Researcher: The target is a bacterial ASCH domain-containing protein.

Target sequence: MGQWLLVRQKSTGKAEPEKIYKGVGAMKAITIREPWASMIADGKKMIEVRTWKTRHRGKLLLCAGKRKPGPLAGLAFAVADLADVRPLRPTDRNKTGGIFIPGAYAWVLSNIKKIQPFPARGWPGIFDHPIN

Starting binder: DDMTQEDEQRPELNVLQRALNRIQREVATAQATGGGATIRSTLTTAVDTLQSLLIYLNAMTDSVTEAFRRRARRLRRDIRAYKAEAEGLL

Backbone model:
Amino acid sequence: MGQWLLVRQKSTGKAEPEKIYKGVGAMKAITIREPWASMIADGKKMIEVRTWKTRHRGKLLLCAGKRKPGPLAGLAFAVADLADVRPLRPTDRNKTGGIFIPGAYAWVLSNIKKIQPFPARGWPGIFDHPIN
Amino acid sequence: DDMTQEDEQRPELNVLQRALNRIQREVATAQATGGGATIRSTLTTAVDTLQSLLIYLNAMTDSVTEAFRRRARRLRRDIRAYKAEAEGLL
């Protein structure tokens, strides 16, 4: 089976270490702030709401942002399948944690598998997280 | 396949702004043409949606540009003011 090692690449222009190489591949990741990250981990939310779309489908590492306090803040906590990205519907509200925004997109997550959480700095958008 | 942070955040503010504008038009239409039950239903939906806009806006990653921060502050103020107005009509 694959192994996951925490290596982050910073691309924002901030004065941070460039990267720590560990392997030959990467997994796409996104940052989700608390309390939404915990709702995903608890099975209460399966649709992420974003005002932008992506062509990416398949594996997505879920990282909880640090800006809001919470049990998962600052940690990668799950791997999911990004099964679909489509226009958000009002009827999605029970899967988004109660959020509805006209003109936003539903990022439909399936096969959400919790992992042993590990420290991971979140970045805006979809970013590459190194893997074994 | 990666998008720059600035590009993503600019489209996000536009989506939220358009959502606010749409809500205002829907309420204005209901006030001009609707009965009391329709107006109350429209206002209740508007308040719920405006709250979603605030939650999303407050959760957005801060931009590195002052122009973005100014737009975000203006939009937040406009949403809050209109939500309070809509609540007062209920």
């Amino acid at each position: 089976m694959g192994q996951w090692l925490l290596v982050r690449q910073k691309s924002t222009g901030k004065a941070e270490p460039e990267k720590i190489y560990k392997g030959v591949g990467a997994m796409k990741a996104i940052t989700i702030r608390e309390p939404w990250a915990s709702m995903i981990a608890d099975g209460k939310k399966m649709i992420e709401v974003r005002t932008w779309k992506t062509r990416h489908r398949g594996k997505l590492l879920l990282c909880a942002g640090k800006r809001k306090p919470g049990p998962l803040a600052g940690l990668a906590f799950a791997v999911a399948d990004l099964a679909d990205v489509r226009p958000l519907r009002p009827t999605d509200r029970n899967k988004t944690g109660g959020i509805f925004i006209p003109g936003a997109y539903a990022w439909v997550l399936s096969n959400i598998k919790k992992i042993q959480p590990f420290p991971a700095r979140g970045w805006p958008g979809i970013f590459d997280h190194p893997i074994n | 396949d990666d998008m720059t942070q600035e590009d993503e955040q600019r489209p996000e503010l536009n989506v939220l702004q358009r959502a606010l504008n749409r809500i205002q038009r829907e309420v204005a239409t209901a006030q001009a043409t609707g009965g009391g039950a329709t107006i109350r239903s429209t206002l209740t939906t508007a308040v719920d949606t405006l709250q979603s806009l605030l939650i999303y806006l407050n959760a957005m990653t801060d931009s590195v540009t002052e122009a973005f921060r100014r737009r975000a502050r203006r939009l937040r103020r406009d949403i809050r003011a209109y939500k309070a107005e809509a609540e007062g009509l209920l």

Modeller: All structures and binding outcomes here are computed, not measured.

Researcher: Is Ser52→Asp, in the binder's second helix, harmful or helpful to the complex?

Modeller: Harmful, by prediction. Like serine, aspartate touches target Ile99 and hydrogen-bonds to the Phe100 backbone, and it adds a salt bridge to Arg93. But binder Leu16 and Arg22 lose contact with target Ile101 and Pro102, which may outweigh that gain.

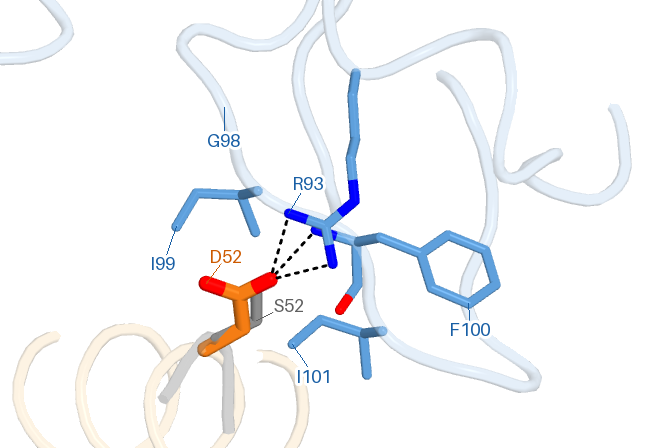
Ser52→Asp near target Arg93, Ile99 and Phe100, with the old side chain gray, the new orange and the target blue. The close-ups each come from a single predicted structure, whose polar contacts are dashed; the description keeps to bonds found in a majority of the models.

Researcher: If we introduce Ser52→Phe, should the binder improve?

Modeller: No, expect a large decline. The binder can't be placed reliably. A bulky ring probably suits this spot poorly, and it cannot replace serine's hydrogen bond to the target backbone.

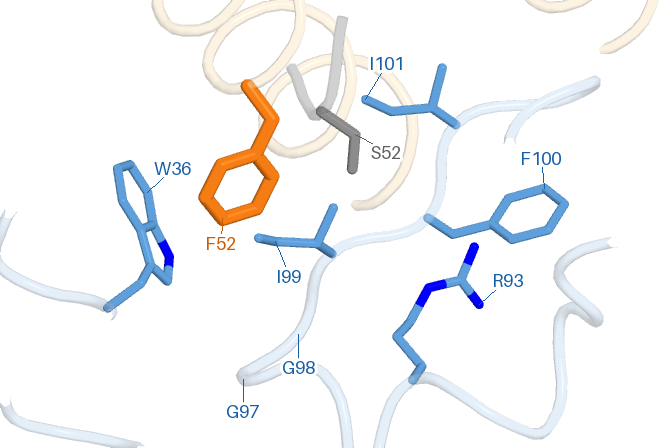
Ser52→Phe near target Trp36, Arg93 and Phe100.

Researcher: A variant with Ser52→Gln and Asp62→Ser binds about as well as the baseline. True or false?

Modeller: False; it is predicted to bind far worse, and its position is uncertain. Glutamine may be too long, and binder loop residue 62 gives up the charge that pairs with target Arg67. Either could matter.

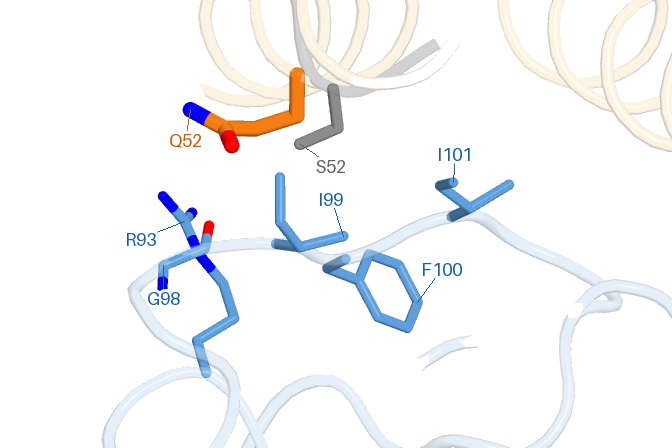
Ser52→Gln near target Arg93, Ile99 and Phe100.

Researcher: Is Val15→Gln in the first helix, with Thr49→Tyr in the second, enhancing, neutral or detrimental?

Modeller: Detrimental to predicted affinity. Glutamine keeps valine's contact with target Thr51 but loses Gly103, while tyrosine keeps Pro102 and adds Phe100. New polar bonds also form elsewhere, so the contacts don't readily explain the decline.

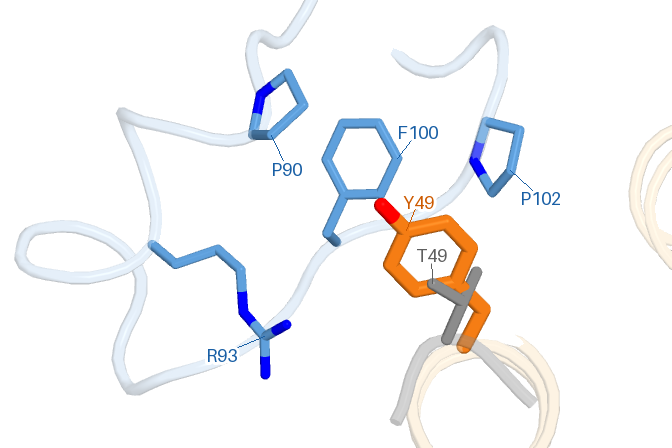
Thr49→Tyr near target Phe100 and Pro102.

Researcher: Would you rate Val15→Ile with Tyr56→Phe positive, negative or null?

Modeller: Strongly negative, most likely, and the binder shifts. Isoleucine loses target Gly103. Phenylalanine, in the second helix, keeps Ile101 but loses Arg50 and Thr51, including the hydrogen bond to the Thr51 backbone. Neither change can be blamed alone.

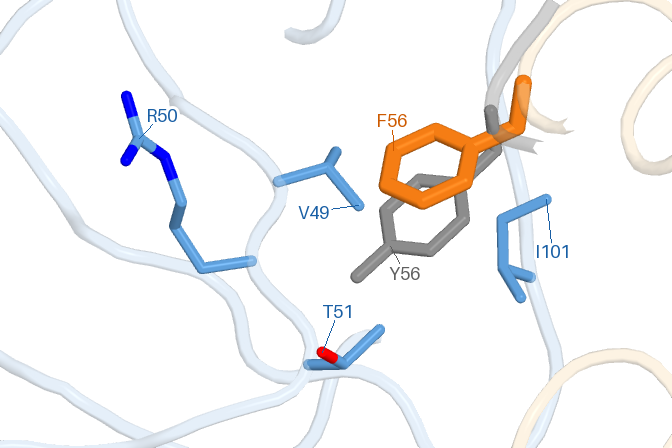
Tyr56→Phe near target Arg50, Thr51 and Ile101.

Researcher: Does Pro11→Ser, in the first helix, harm or help?

Modeller: It is predicted to help, and becomes the baseline. Proline makes no lasting target contact, whereas serine hydrogen-bonds to both the backbone and side chain of target Thr51. Removing proline may also steady the helix. Binder Glu8 gains a salt bridge to target Arg50, while binder Tyr56 loses its Arg50 contact and its hydrogen bond to Thr51.

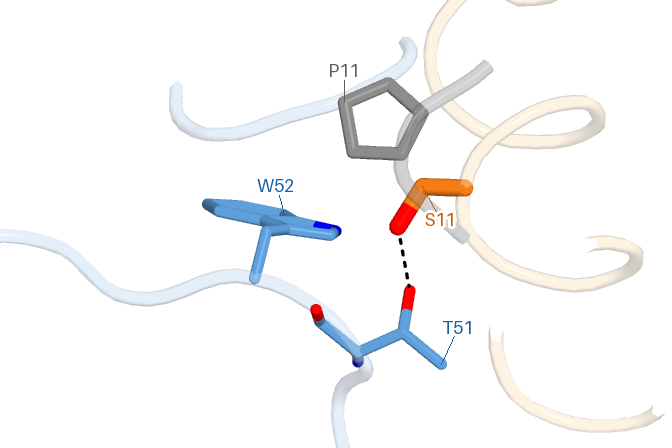
Pro11→Ser beside target Thr51 and Trp52.

Researcher: Should we expect improvement from Asp1→Asn with Ser11→Met?

Modeller: No, expect a decline. Methionine rests against target Trp52 but gives up serine's hydrogen bonds to Thr51, the likelier cause. The binder's first residue only grazes target Ile126 either way.

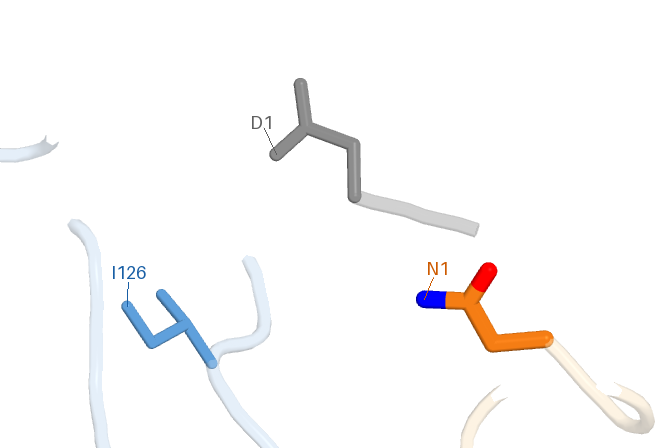
Asp1→Asn near target Ile126, with the old binder overlaid on the new pose.

Researcher: Asp1→Asn with Leu53→Ala leaves binding about equal. True or false?

Modeller: False; modelled binding is worse. Asparagine now meets target Phe127, but alanine in the second helix scarcely reaches Ile101, which leucine sits against. Losing that hydrophobic contact plausibly contributes.

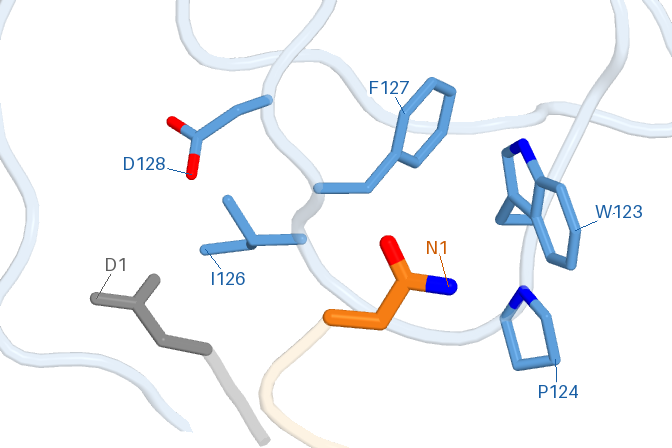
Asp1→Asn near target Ile126 and Phe127, with the old binder overlaid on the new pose.

Researcher: How would you classify Leu53→Tyr with Met60→Tyr?

Modeller: As severely detrimental in the prediction, with no dependable binding arrangement. Tyrosine may crowd target Ile101, though the other ring could also interfere, replacing a loop methionine that only brushes target Arg33 and Lys68.

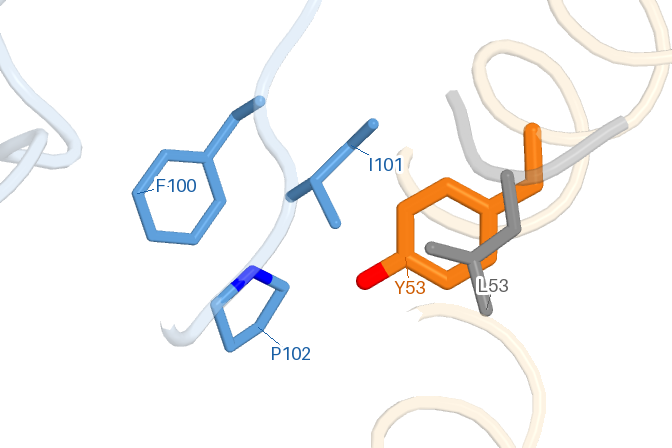
Leu53→Tyr near target Phe100, Ile101 and Pro102.

Researcher: Is Ser52→Asp with Tyr56→Phe positive, negative or null?

Modeller: Positive, most likely, and both changes join Ser11 in the baseline. Serine 52 now hydrogen-bonds to target Arg93; aspartate makes that a salt bridge and keeps the Phe100 backbone bond. Phenylalanine retains tyrosine's contacts with target Thr51 and Ile101.

Both changes appear in earlier variants that decline, so context seems to matter. With binder Ser11 bonding to Thr51, the tyrosine hydroxyl may be dispensable. The credit can't be divided between the two.

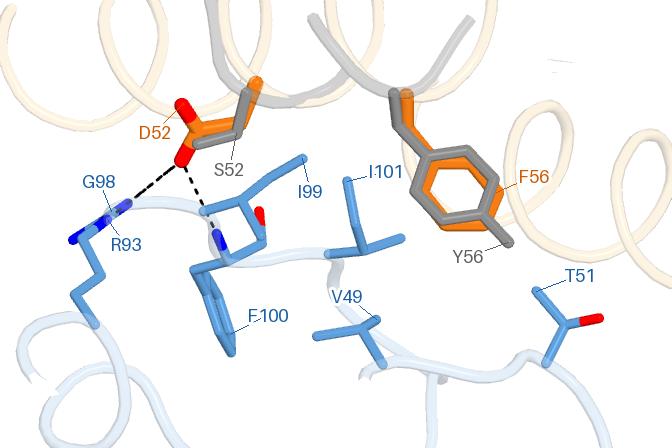
Ser52→Asp and Tyr56→Phe near target Thr51, Arg93, Phe100 and Ile101.

Researcher: Is Asp2→Tyr with Ser41→Ala harmful or helpful?

Modeller: Neither; the prediction is roughly neutral, so the baseline stands. Aspartate has no stable partner, while tyrosine lies against target Ile126 and Phe127 and hydrogen-bonds to Asp128. Perhaps the binder's tip is too mobile to profit. Position 41, in the second helix, stays clear of the target.

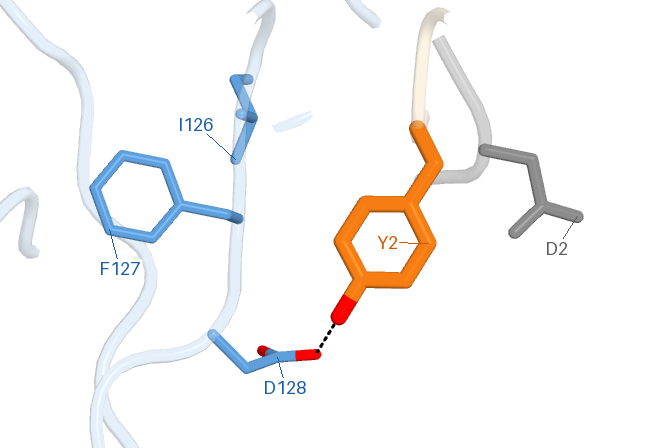
Asp2→Tyr near target Ile126, Phe127 and Asp128.

Researcher: Would Asp62→Val improve the binder?

Modeller: No, expect no meaningful difference. In this baseline aspartate only skims target Arg67, so valine has no salt bridge to lose. It sits closer against that arginine, without evident benefit.

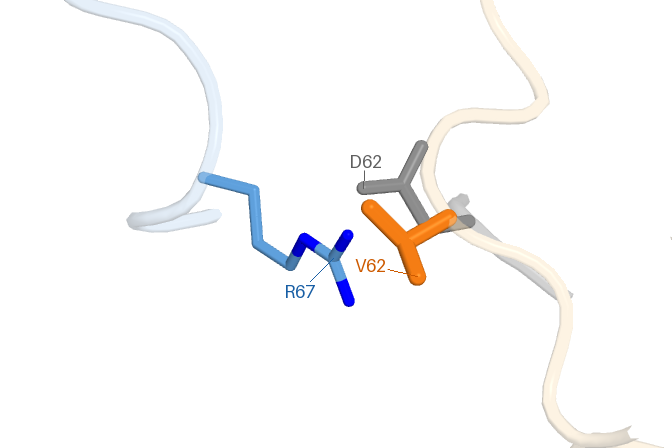
Asp62→Val beside target Arg67.

Researcher: The Ser11→Asp variant matches the baseline. True or false?

Modeller: False; it is expected to bind worse. Aspartate loses the hydrogen bonds to target Thr51 and makes only glancing contact there and at Trp52. Its charged side chain cannot donate a hydrogen bond, which suggests that serine's hydroxyl matters more than polarity alone.

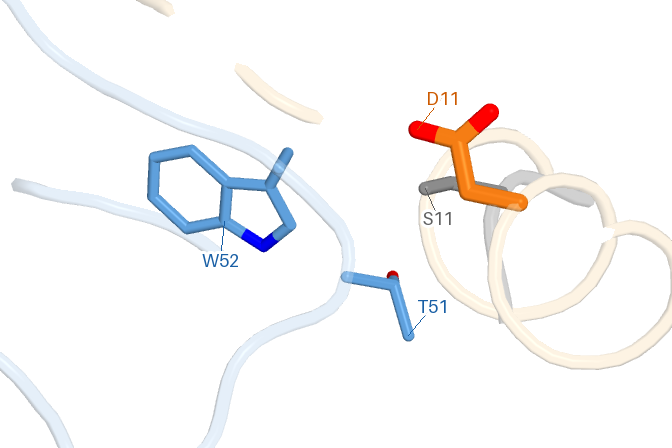
Ser11→Asp beside target Thr51 and Trp52.

Researcher: Is Thr33→Asn with Asp48→Ala enhancing, neutral or detrimental?

Modeller: Neutral for computed affinity. Neither original residue, in the first and second helix respectively, holds the target. Asparagine doesn't either, and alanine just brushes target Arg93.

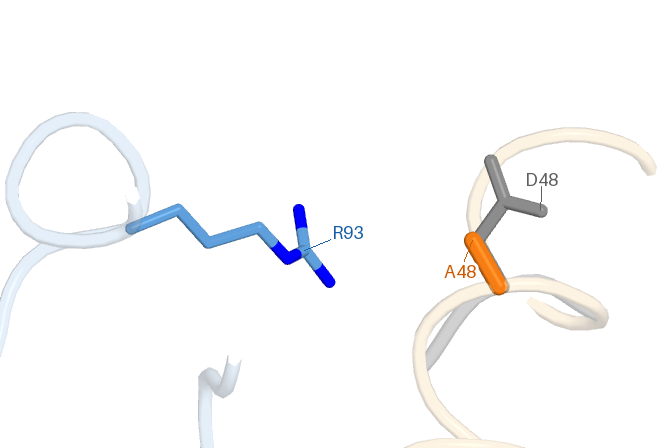
Asp48→Ala near target Arg93.

Researcher: How do you rate Ser11→Asn with Phe56→Tyr?

Modeller: Negative, most likely. Asparagine can donate hydrogen bonds but fails to reproduce serine's with target Thr51, perhaps because it is longer. Tyrosine keeps Ile101 but loses Thr51, and binder Glu8 loses a hydrogen bond to target Trp52. Either change could be responsible.

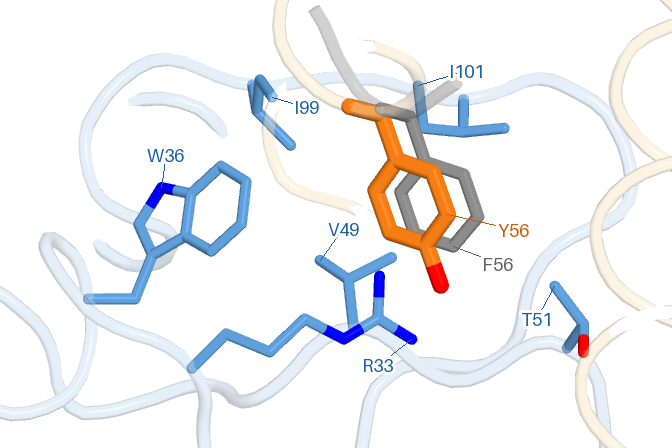
Phe56→Tyr near target Thr51 and Ile101.

Researcher: Does Asp48→Ala with Asp62→Val harm or help?

Modeller: Neither, by prediction. Position 48 stays away from the target, and position 62 only grazes target Arg67. The backbones of binder Asn58 and Met60 gain hydrogen bonds to that arginine, to no clear effect. These two negative charges appear dispensable here.

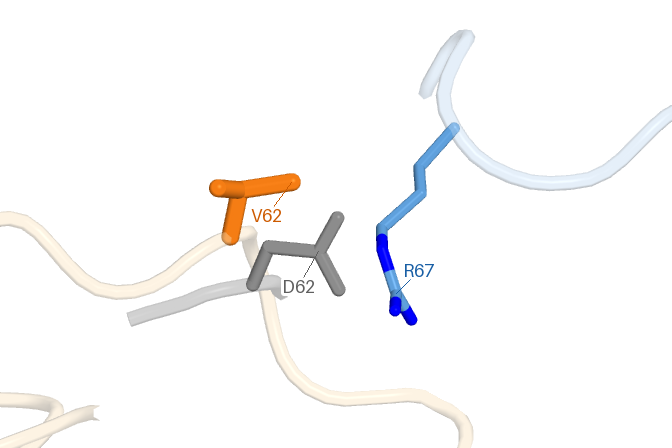
Asp62→Val near target Arg67.

Researcher: If we introduce Phe56→Tyr with Met60→Ile, should binding improve?

Modeller: No, expect a decline. Either ring meets target Thr51 and Ile101, and either residue at 60 only skirts target Arg33, so the contacts don't explain it. An unpaired hydroxyl could be costly, but isoleucine may share the blame.

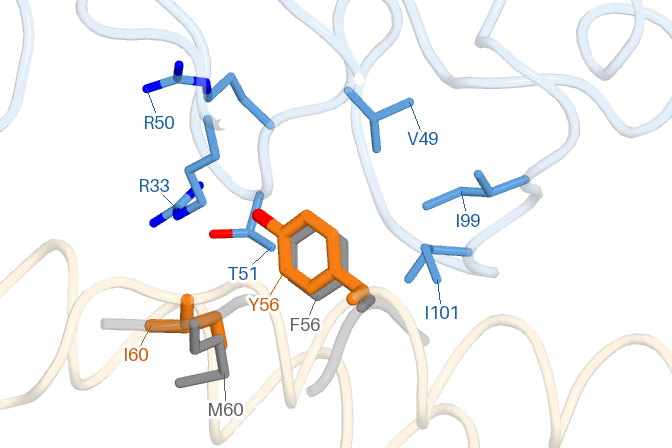
Phe56→Tyr and Met60→Ile near target Arg33, Thr51 and Ile101.

Researcher: The Asp52→Leu variant and the baseline bind about equally. True or false?

Modeller: False; predicted binding is far worse. Leucine touches target Arg93 and Phe100 but forms neither the salt bridge nor the backbone hydrogen bond. Binder Ile55 and Phe56 also lose target Trp36 and Thr51, and new salt bridges elsewhere don't compensate. As with phenylalanine, a nonpolar side chain seems to leave this site's polar groups unsatisfied.

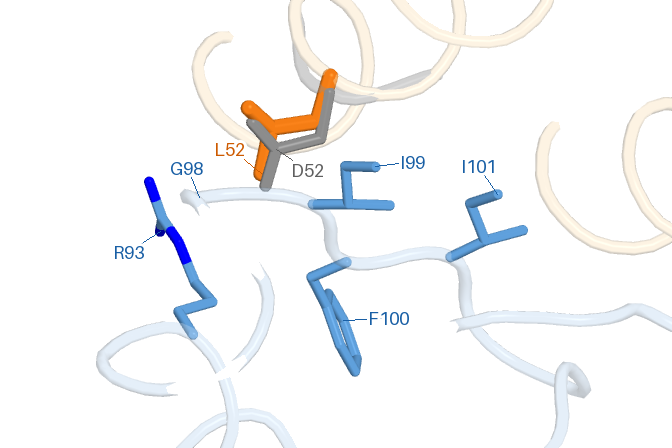
Asp52→Leu near target Arg93, Ile99 and Phe100.

Researcher: Which design comes out best overall?

Modeller: The one carrying Pro11→Ser, Ser52→Asp and Tyr56→Phe. It is predicted to bind far better than the start, with a confidently modelled interface.

Its sequence: DDMTQEDEQRSELNVLQRALNRIQREVATAQATGGGATIRSTLTTAVDTLQDLLIFLNAMTDSVTEAFRRRARRLRRDIRAYKAEAEGLL

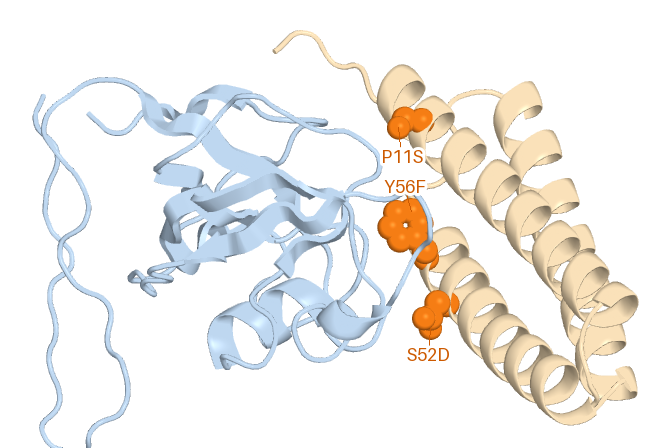
The final complex, with the target pale blue, the binder pale orange and the side chains that differ from the start as orange spheres.

Researcher: What does this target want from a binder?

Modeller: The predictions favor short polar side chains at two binder positions, with hydrophobic contact between them. Serine at 11 hydrogen-bonds to target Thr51, supported by binder Glu8 at target Arg50 and Trp52. Aspartate at 52 joins target Arg93 and the Phe100 backbone, though its advantage appears only alongside Ser11 and Phe56.

On the hydrophobic face, they favor keeping Leu53 and Phe56 against target Ile101, Ile55 against Trp36 and Ile99, and Val15 against Thr51 and Gly103. Binder Ala19 and Thr49 cover target Pro102. Much of this support is indirect, coming from paired changes or modelled contacts alone.

They disfavor proline or larger residues at 11 and bulky nonpolar residues at 52, and more tentatively alanine or tyrosine at 53. The changes tried at binder positions 2, 33, 41, 48 and 62 make little predicted difference to the best design, so extra contacts at the edges are no sure gain.